Student: The target is a serine aminopeptidase S33 domain-containing protein from the FCB group, possibly just one domain. Its site spans helices, strands and loops, with hydrophobic and basic side chains.

Target: MEYFDNKNYEFNTESKDGVYIIHGFTNTTYETRDLAKYLGGQGFYTKAINLPGHGTTPEDCNRTKFTDWIEFTEQGVAEMSSRCDNVFVIGISMGSDLALHLSSVFPLNAAVFASTVLEFKDFIGPRVLTPIFHRIVPFRDKRKSYPKAVRNNYDYLGYKVWPMSAVNEMRKLTNLVKKELPAVKCPALIIHSTKDILSLQSNISLVYDNISSEIKEKFIVHQANHNLFINNPDQEQIFQKINSFFNQFQRN

Starting nanobody: QVQLVESGGGLVQPGGSLRLSCAASGFTFDSDWGYFQGWFRQAPGQGLEAVAAIAVDDGETYYADSVKGRFTISRDNSKNTLYLQMNSLRAEDTAVYYCAAVEIYFFGYFLQLAYWGQGTLVTVSS

How should I read the trials?

Tutor: Every structure and outcome is computed, not measured. Each trial is compared with the parent, the best design so far. Numbering is sequential along each chain, without an antibody scheme.

Student: Trial 1 changes the binder's D to S at position 58, Y to D at 105 and Y to E at 109. What happens?

Tutor: It ranks worse, with no reliable pose. In the parent, D58 in CDR2 forms a salt bridge with target K144, while in CDR3, Y105 grazes target S145 and Y109 rests on target F120 and V167. A carboxylate probably suits that hydrophobic patch poorly, but no mutation is isolated.

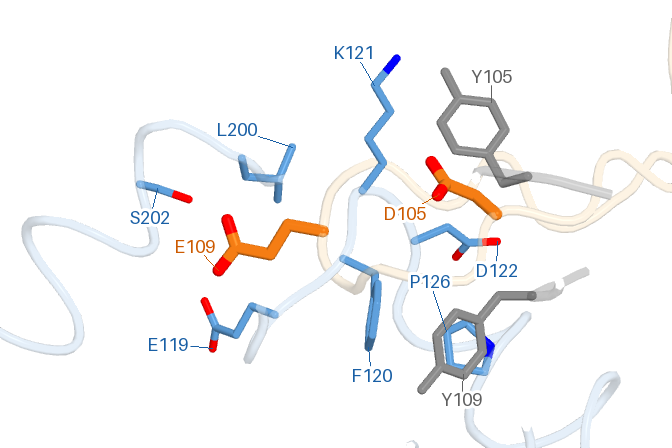
Y to E at 109 and Y to D at 105 on the parent's pose near target F120 and P126, with old side chains gray, new ones orange and target residues blue. These views use one predicted model apiece and draw its polar contacts as dashes; a bond that most other predictions lack is treated as absent in the text.

Student: Trial 2 makes D to E at position 32, F to N at 36 and F to P at 106.

Tutor: This is a poorer predicted binder and cannot be placed confidently. The parent's D32 pairs with target K148, F36 lies against target F133, V137 and R140, and F106 against target S145, Y146 and L198. Losing both rings may remove too much packing.

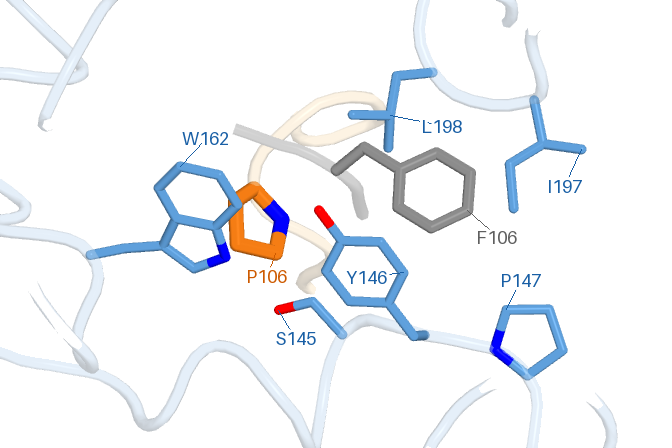
F to P at 106 on the parent's pose, near target S145, Y146 and L198.

Student: What about trial 3, with D to Y at position 57 and F to Y at both 107 and 110?

Tutor: It is computed to be unfavorable, and its pose is uncertain. In the parent, D57 touches target K144, F110 skims the surface, and F107 nestles among target W162, M170, L198 and H226. Burying a hydroxyl in that pocket could be costly.

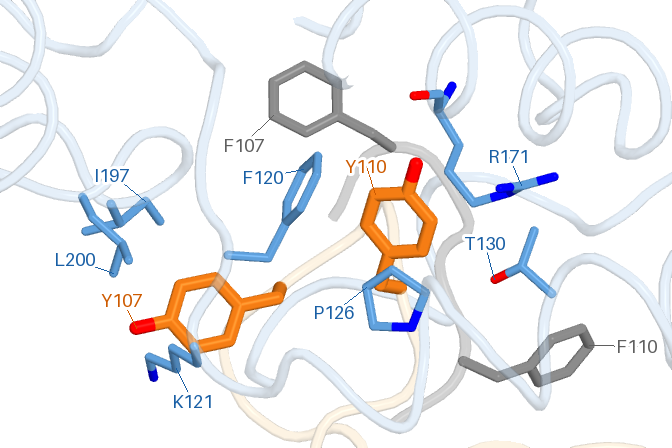
F to Y at 107 and 110 on the parent's pose, near target F120, P126 and T130.

Student: Trial 4 makes F to V at position 106, F to Y at 110 and L to I at 111.

Tutor: It ranks about the same, so the parent stays. V106 only brushes target S145, suggesting that the ring's packing is dispensable. Binder positions 110 and 111 make glancing contact before and after.

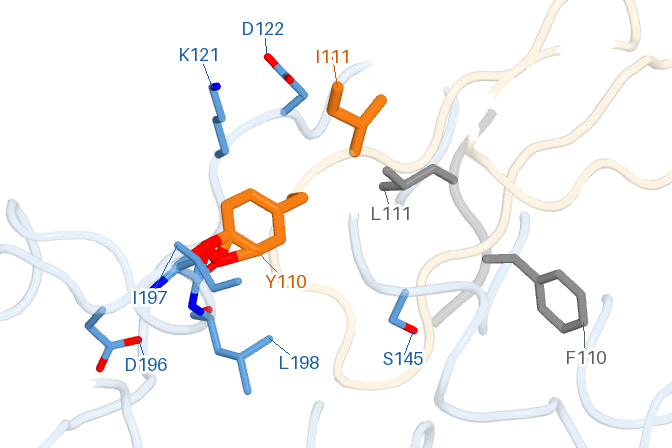
F to Y at 110 and L to I at 111 near target K121 and D122, with the parent overlaid on the new pose.

Student: And trial 5, with D to E at position 57, F to P at 106 and F to G at 110?

Tutor: Predicted binding is essentially unchanged, and nothing is kept. E57 gains a salt bridge to target R151, and P106 touches target L198 and makes a backbone hydrogen bond to W162. Binder D32 and F107 lose contacts, perhaps offsetting those gains.

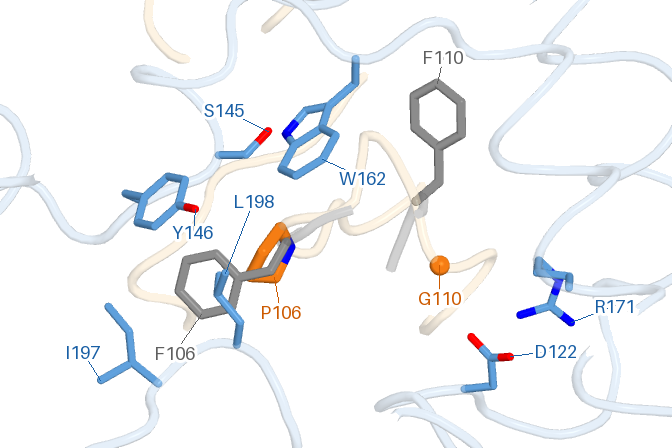
F to P at 106 and F to G at 110 near target D122, W162 and L198.

Student: Trial 6 makes G to D at position 34, F to P at 106 and A to Y at 114.

Tutor: It ranks far better and becomes the parent. In CDR1, G34 offers a backbone hydrogen bond to target K144; D34 instead leans on K144 and forms a salt bridge with R140. The pose shifts, P106 meets target W162 and V167, and Y114 reaches target P126, where alanine has no steady contact. Binder D57 now pairs with target K148 and R151, and binder D58 with target R140. Better charge matching is a plausible reason, though the mutations share the credit.

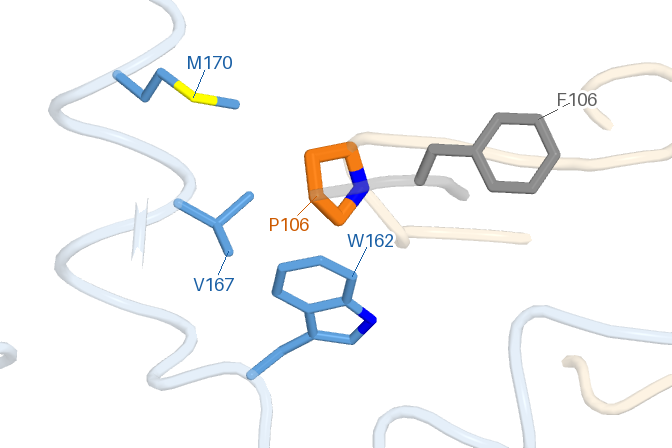
F to P at 106 near target W162, V167 and M170, with the parent overlaid on the new pose.

Student: Trial 7 brings D to E at position 32, F to L at 36 and V to F at 102.

Tutor: That is a better predicted binder, and all three carry forward. Where D32 now only grazes the target, E32 rests on P147 and bonds backbone to backbone with K148. L36 keeps target V137 but gives up F133 and R140. F102 covers target L129 and F133 as valine does, perhaps more fully.

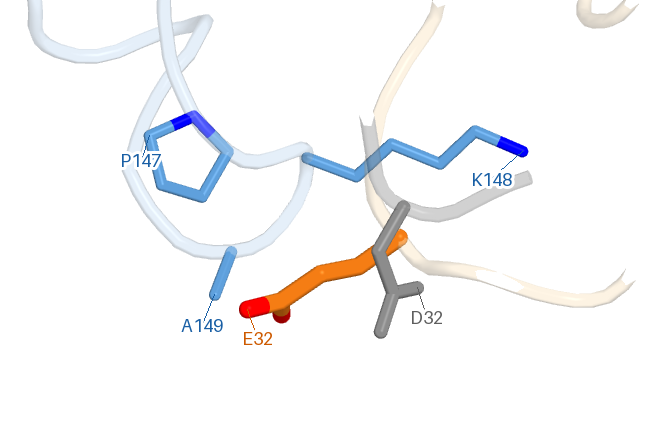
D to E at 32 beside target P147, K148 and A149.

Student: How does trial 8 fare, with L to T at position 36, P to D at 106 and F to V at 110?

Tutor: It ranks far worse. T36 moves from target V137 to F133, D106 leaves target W162 and V167 for L198, and V110 touches only lightly. The pose shifts, and binder D34 trades target R140 for R151. An acid against leucine may be part of the cost.

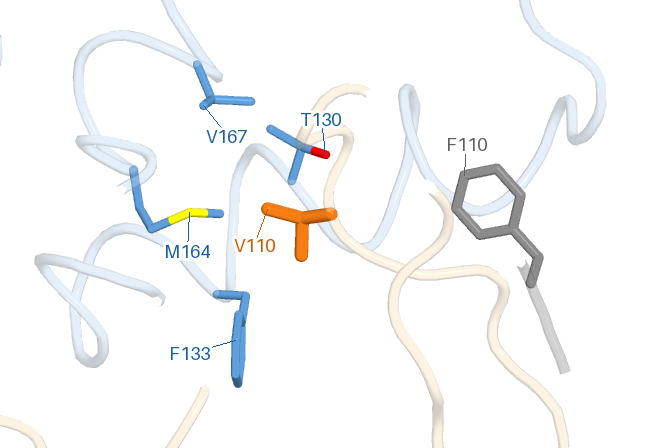
F to V at 110 near target T130, F133 and M164, with the parent overlaid on the new pose.

Student: Trial 9 makes D to G at position 57, E to Q at 103 and G to A at 108.

Tutor: It is computed to be neutral, so the parent stands. G57 loses the salt bridges to target K148 and R151, while A108 gains packing against target F120, possibly compensating. Position 103 has no steady contact either way.

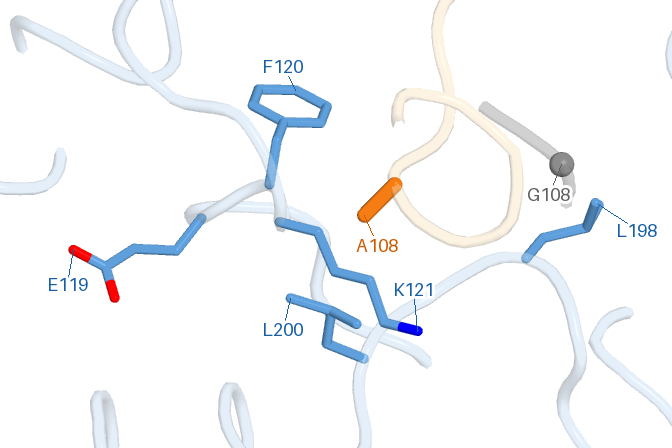
G to A at 108 near target F120 and L198, with the parent overlaid on the new pose.

Student: Trial 10 has E to L at position 60, Y to M at 62 and Y to I at 114.

Tutor: It is a far poorer predicted binder. Y62 in CDR2 covers target I136 and V137 and hydrogen-bonds to R140, whereas M62 retains only V137. L60 loses a light touch on target R140, and I114 loses target D122. In the shifted pose, binder D34 also leaves target R140, so disruption around that arginine may matter.

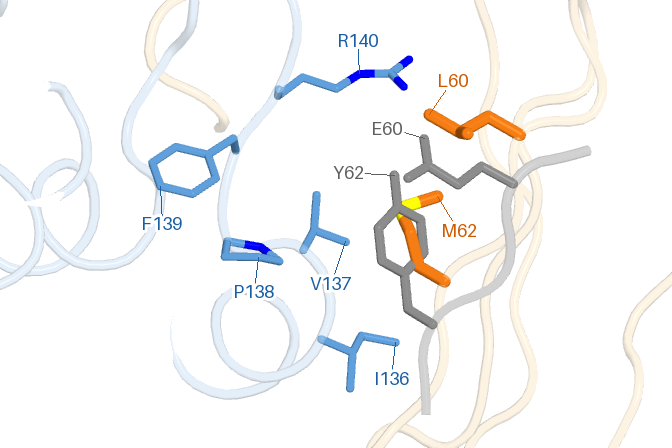
Y to M at 62 and E to L at 60 near target I136, V137 and R140.

Student: What of trial 11, with D to Y at position 34, I to L at 104 and Y to L at 109?

Tutor: It ranks level with the parent and is not kept. Y34 loses the salt bridge to target R140 but lies against K144 and R151. L104 adds target T130 and F133 to V137 and M164, and position 109 stays out of steady contact. Binder D57 loses its salt bridges too, so packing may be making up for charge pairing.

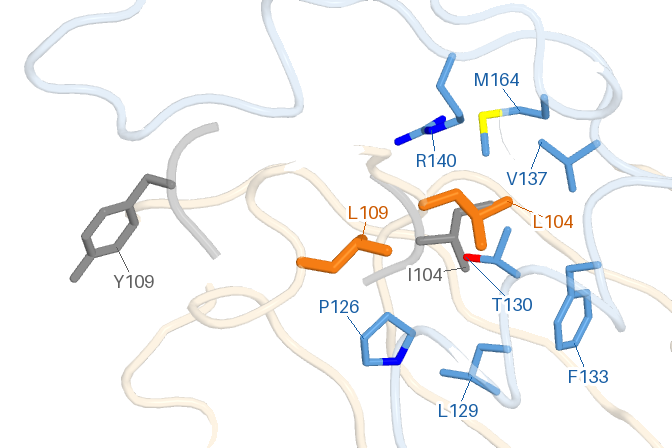
I to L at 104 and Y to L at 109, with target T130, F133, V137 and M164.

Student: Trial 12 makes Y to L at position 62, F to D at 102 and Y to L at 114.

Tutor: It is computed to be strongly unfavorable, with no dependable pose. Leucine cannot supply Y62's hydrogen bond to target R140, and the ring resting on target D122 goes too. Aspartate at 102 would face the hydrophobic target residues L129 and F133, a likely mismatch.

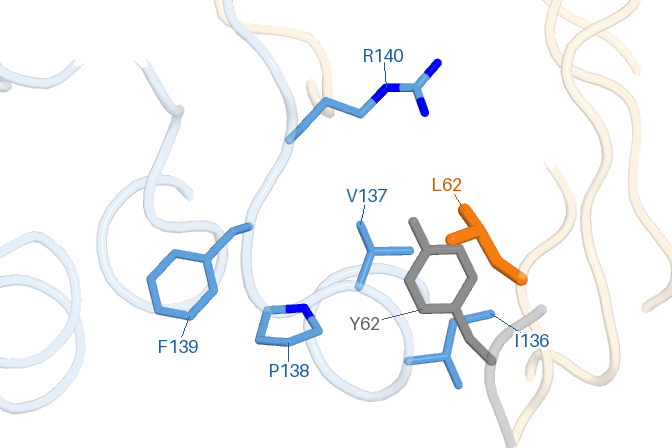
Y to L at 62 near target I136, V137 and R140.

Student: Trial 13 has D to E at position 57, I to L at 104 and Y to G at 105.

Tutor: It is a far better predicted binder and becomes the parent. E57 pairs with target K144 and R151, where aspartate pairs with K148 and R151. Y105 occupies target R140, K144, S145 and W162; G105 makes just a backbone hydrogen bond to S145. L104 leaves target V137, keeps M164 and takes over R140, K144 and W162. Both E57 and L104 appear in earlier neutral trials, so removing the tyrosine may give them room, although those backgrounds differ.

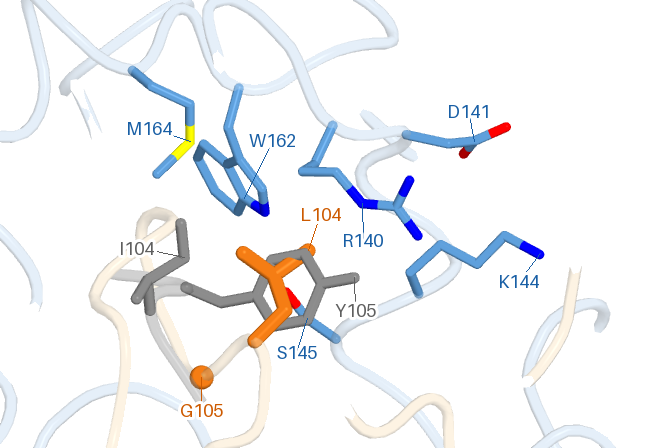
I to L at 104 and Y to G at 105 near target R140, K144, S145 and W162, with the parent overlaid on the new pose.

Student: Trial 14 makes P to M at position 106, G to W at 108 and Q to K at 112.

Tutor: It ranks far worse. M106 adds target S145 and I197 to L198, and W108 settles against target V117, F120 and M170. But K112 loses glutamine's backbone hydrogen bond to target D122 and its packing with I124 and L129. The pose shifts, and binder D34 loses target R140 and K144. The added bulk may push the binder out of register.

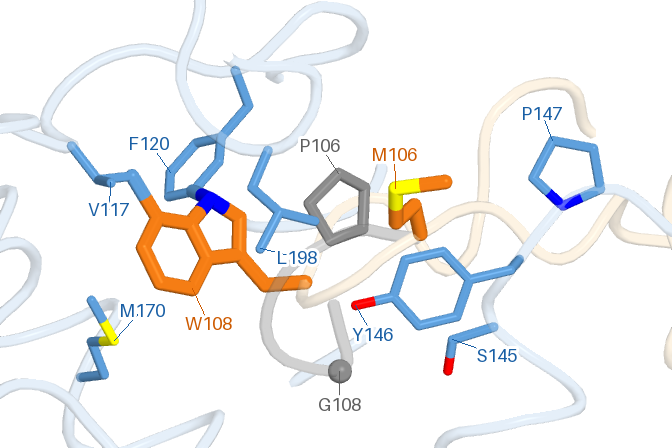
G to W at 108 and P to M at 106 near target F120, S145, M170 and L198.

Student: Trial 15 makes W to L at position 33, G to Y at 38 and Y to V at 62.

Tutor: It is computed to be strongly unfavorable, and no trustworthy pose emerges. The parent's W33 lies on target Y146 and P147, and Y62 on target I136, V137 and P138. Smaller side chains probably cover these poorly, while tyrosine may crowd the spot where G38 just meets target F133.

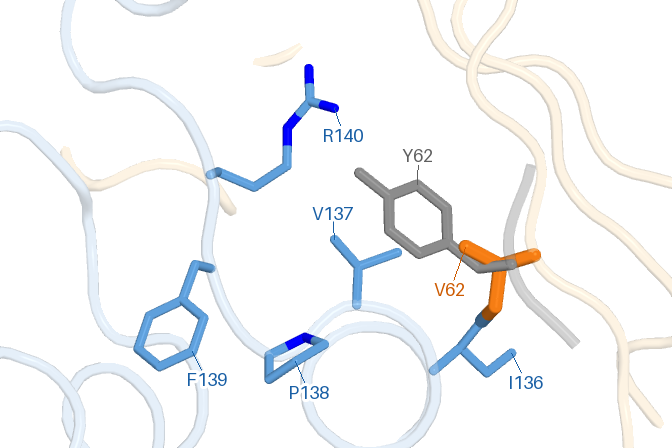
Y to V at 62 near target I136, P138 and R140.

Student: Which design is best overall?

Tutor: The one from trial 13, which also carries the mutations of trials 6 and 7. It ranks far better than the start, with a confident predicted interface.

Sequence: QVQLVESGGGLVQPGGSLRLSCAASGFTFDSEWDYLQGWFRQAPGQGLEAVAAIAVEDGETYYADSVKGRFTISRDNSKNTLYLQMNSLRAEDTAVYYCAAFELGPFGYFLQLYYWGQGTLVTVSS

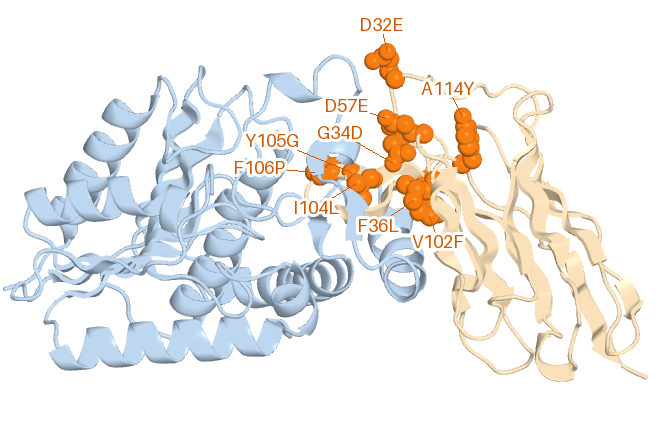
The whole final complex, with the target pale blue, the binder pale orange and side chains that differ from the start as orange spheres.

Student: What does this target want from a binder?

Tutor: The predictions favor acids at binder positions 34, 57, 58 and 60, facing target R140, K144 and R151, though some of these salt bridges appear replaceable. They favor hydrophobic cover for target L129, I132, F133 and I136, from binder F102 and framework residues F40, L48 and A50. Binder W33 supplies a broad ring, and Y62 both packs and hydrogen-bonds.

In CDR3, the favored design has L104 beside a small G105 and P106, with aromatics at 107, 109 and 110 against largely hydrophobic surfaces and Q112 by target D122. Since the mutations come in groups, the cautions are inferences: avoid acids at 102 or 106, added bulk at 106 and 108 together, and replacing Y62, which ranks far worse in every combination tried.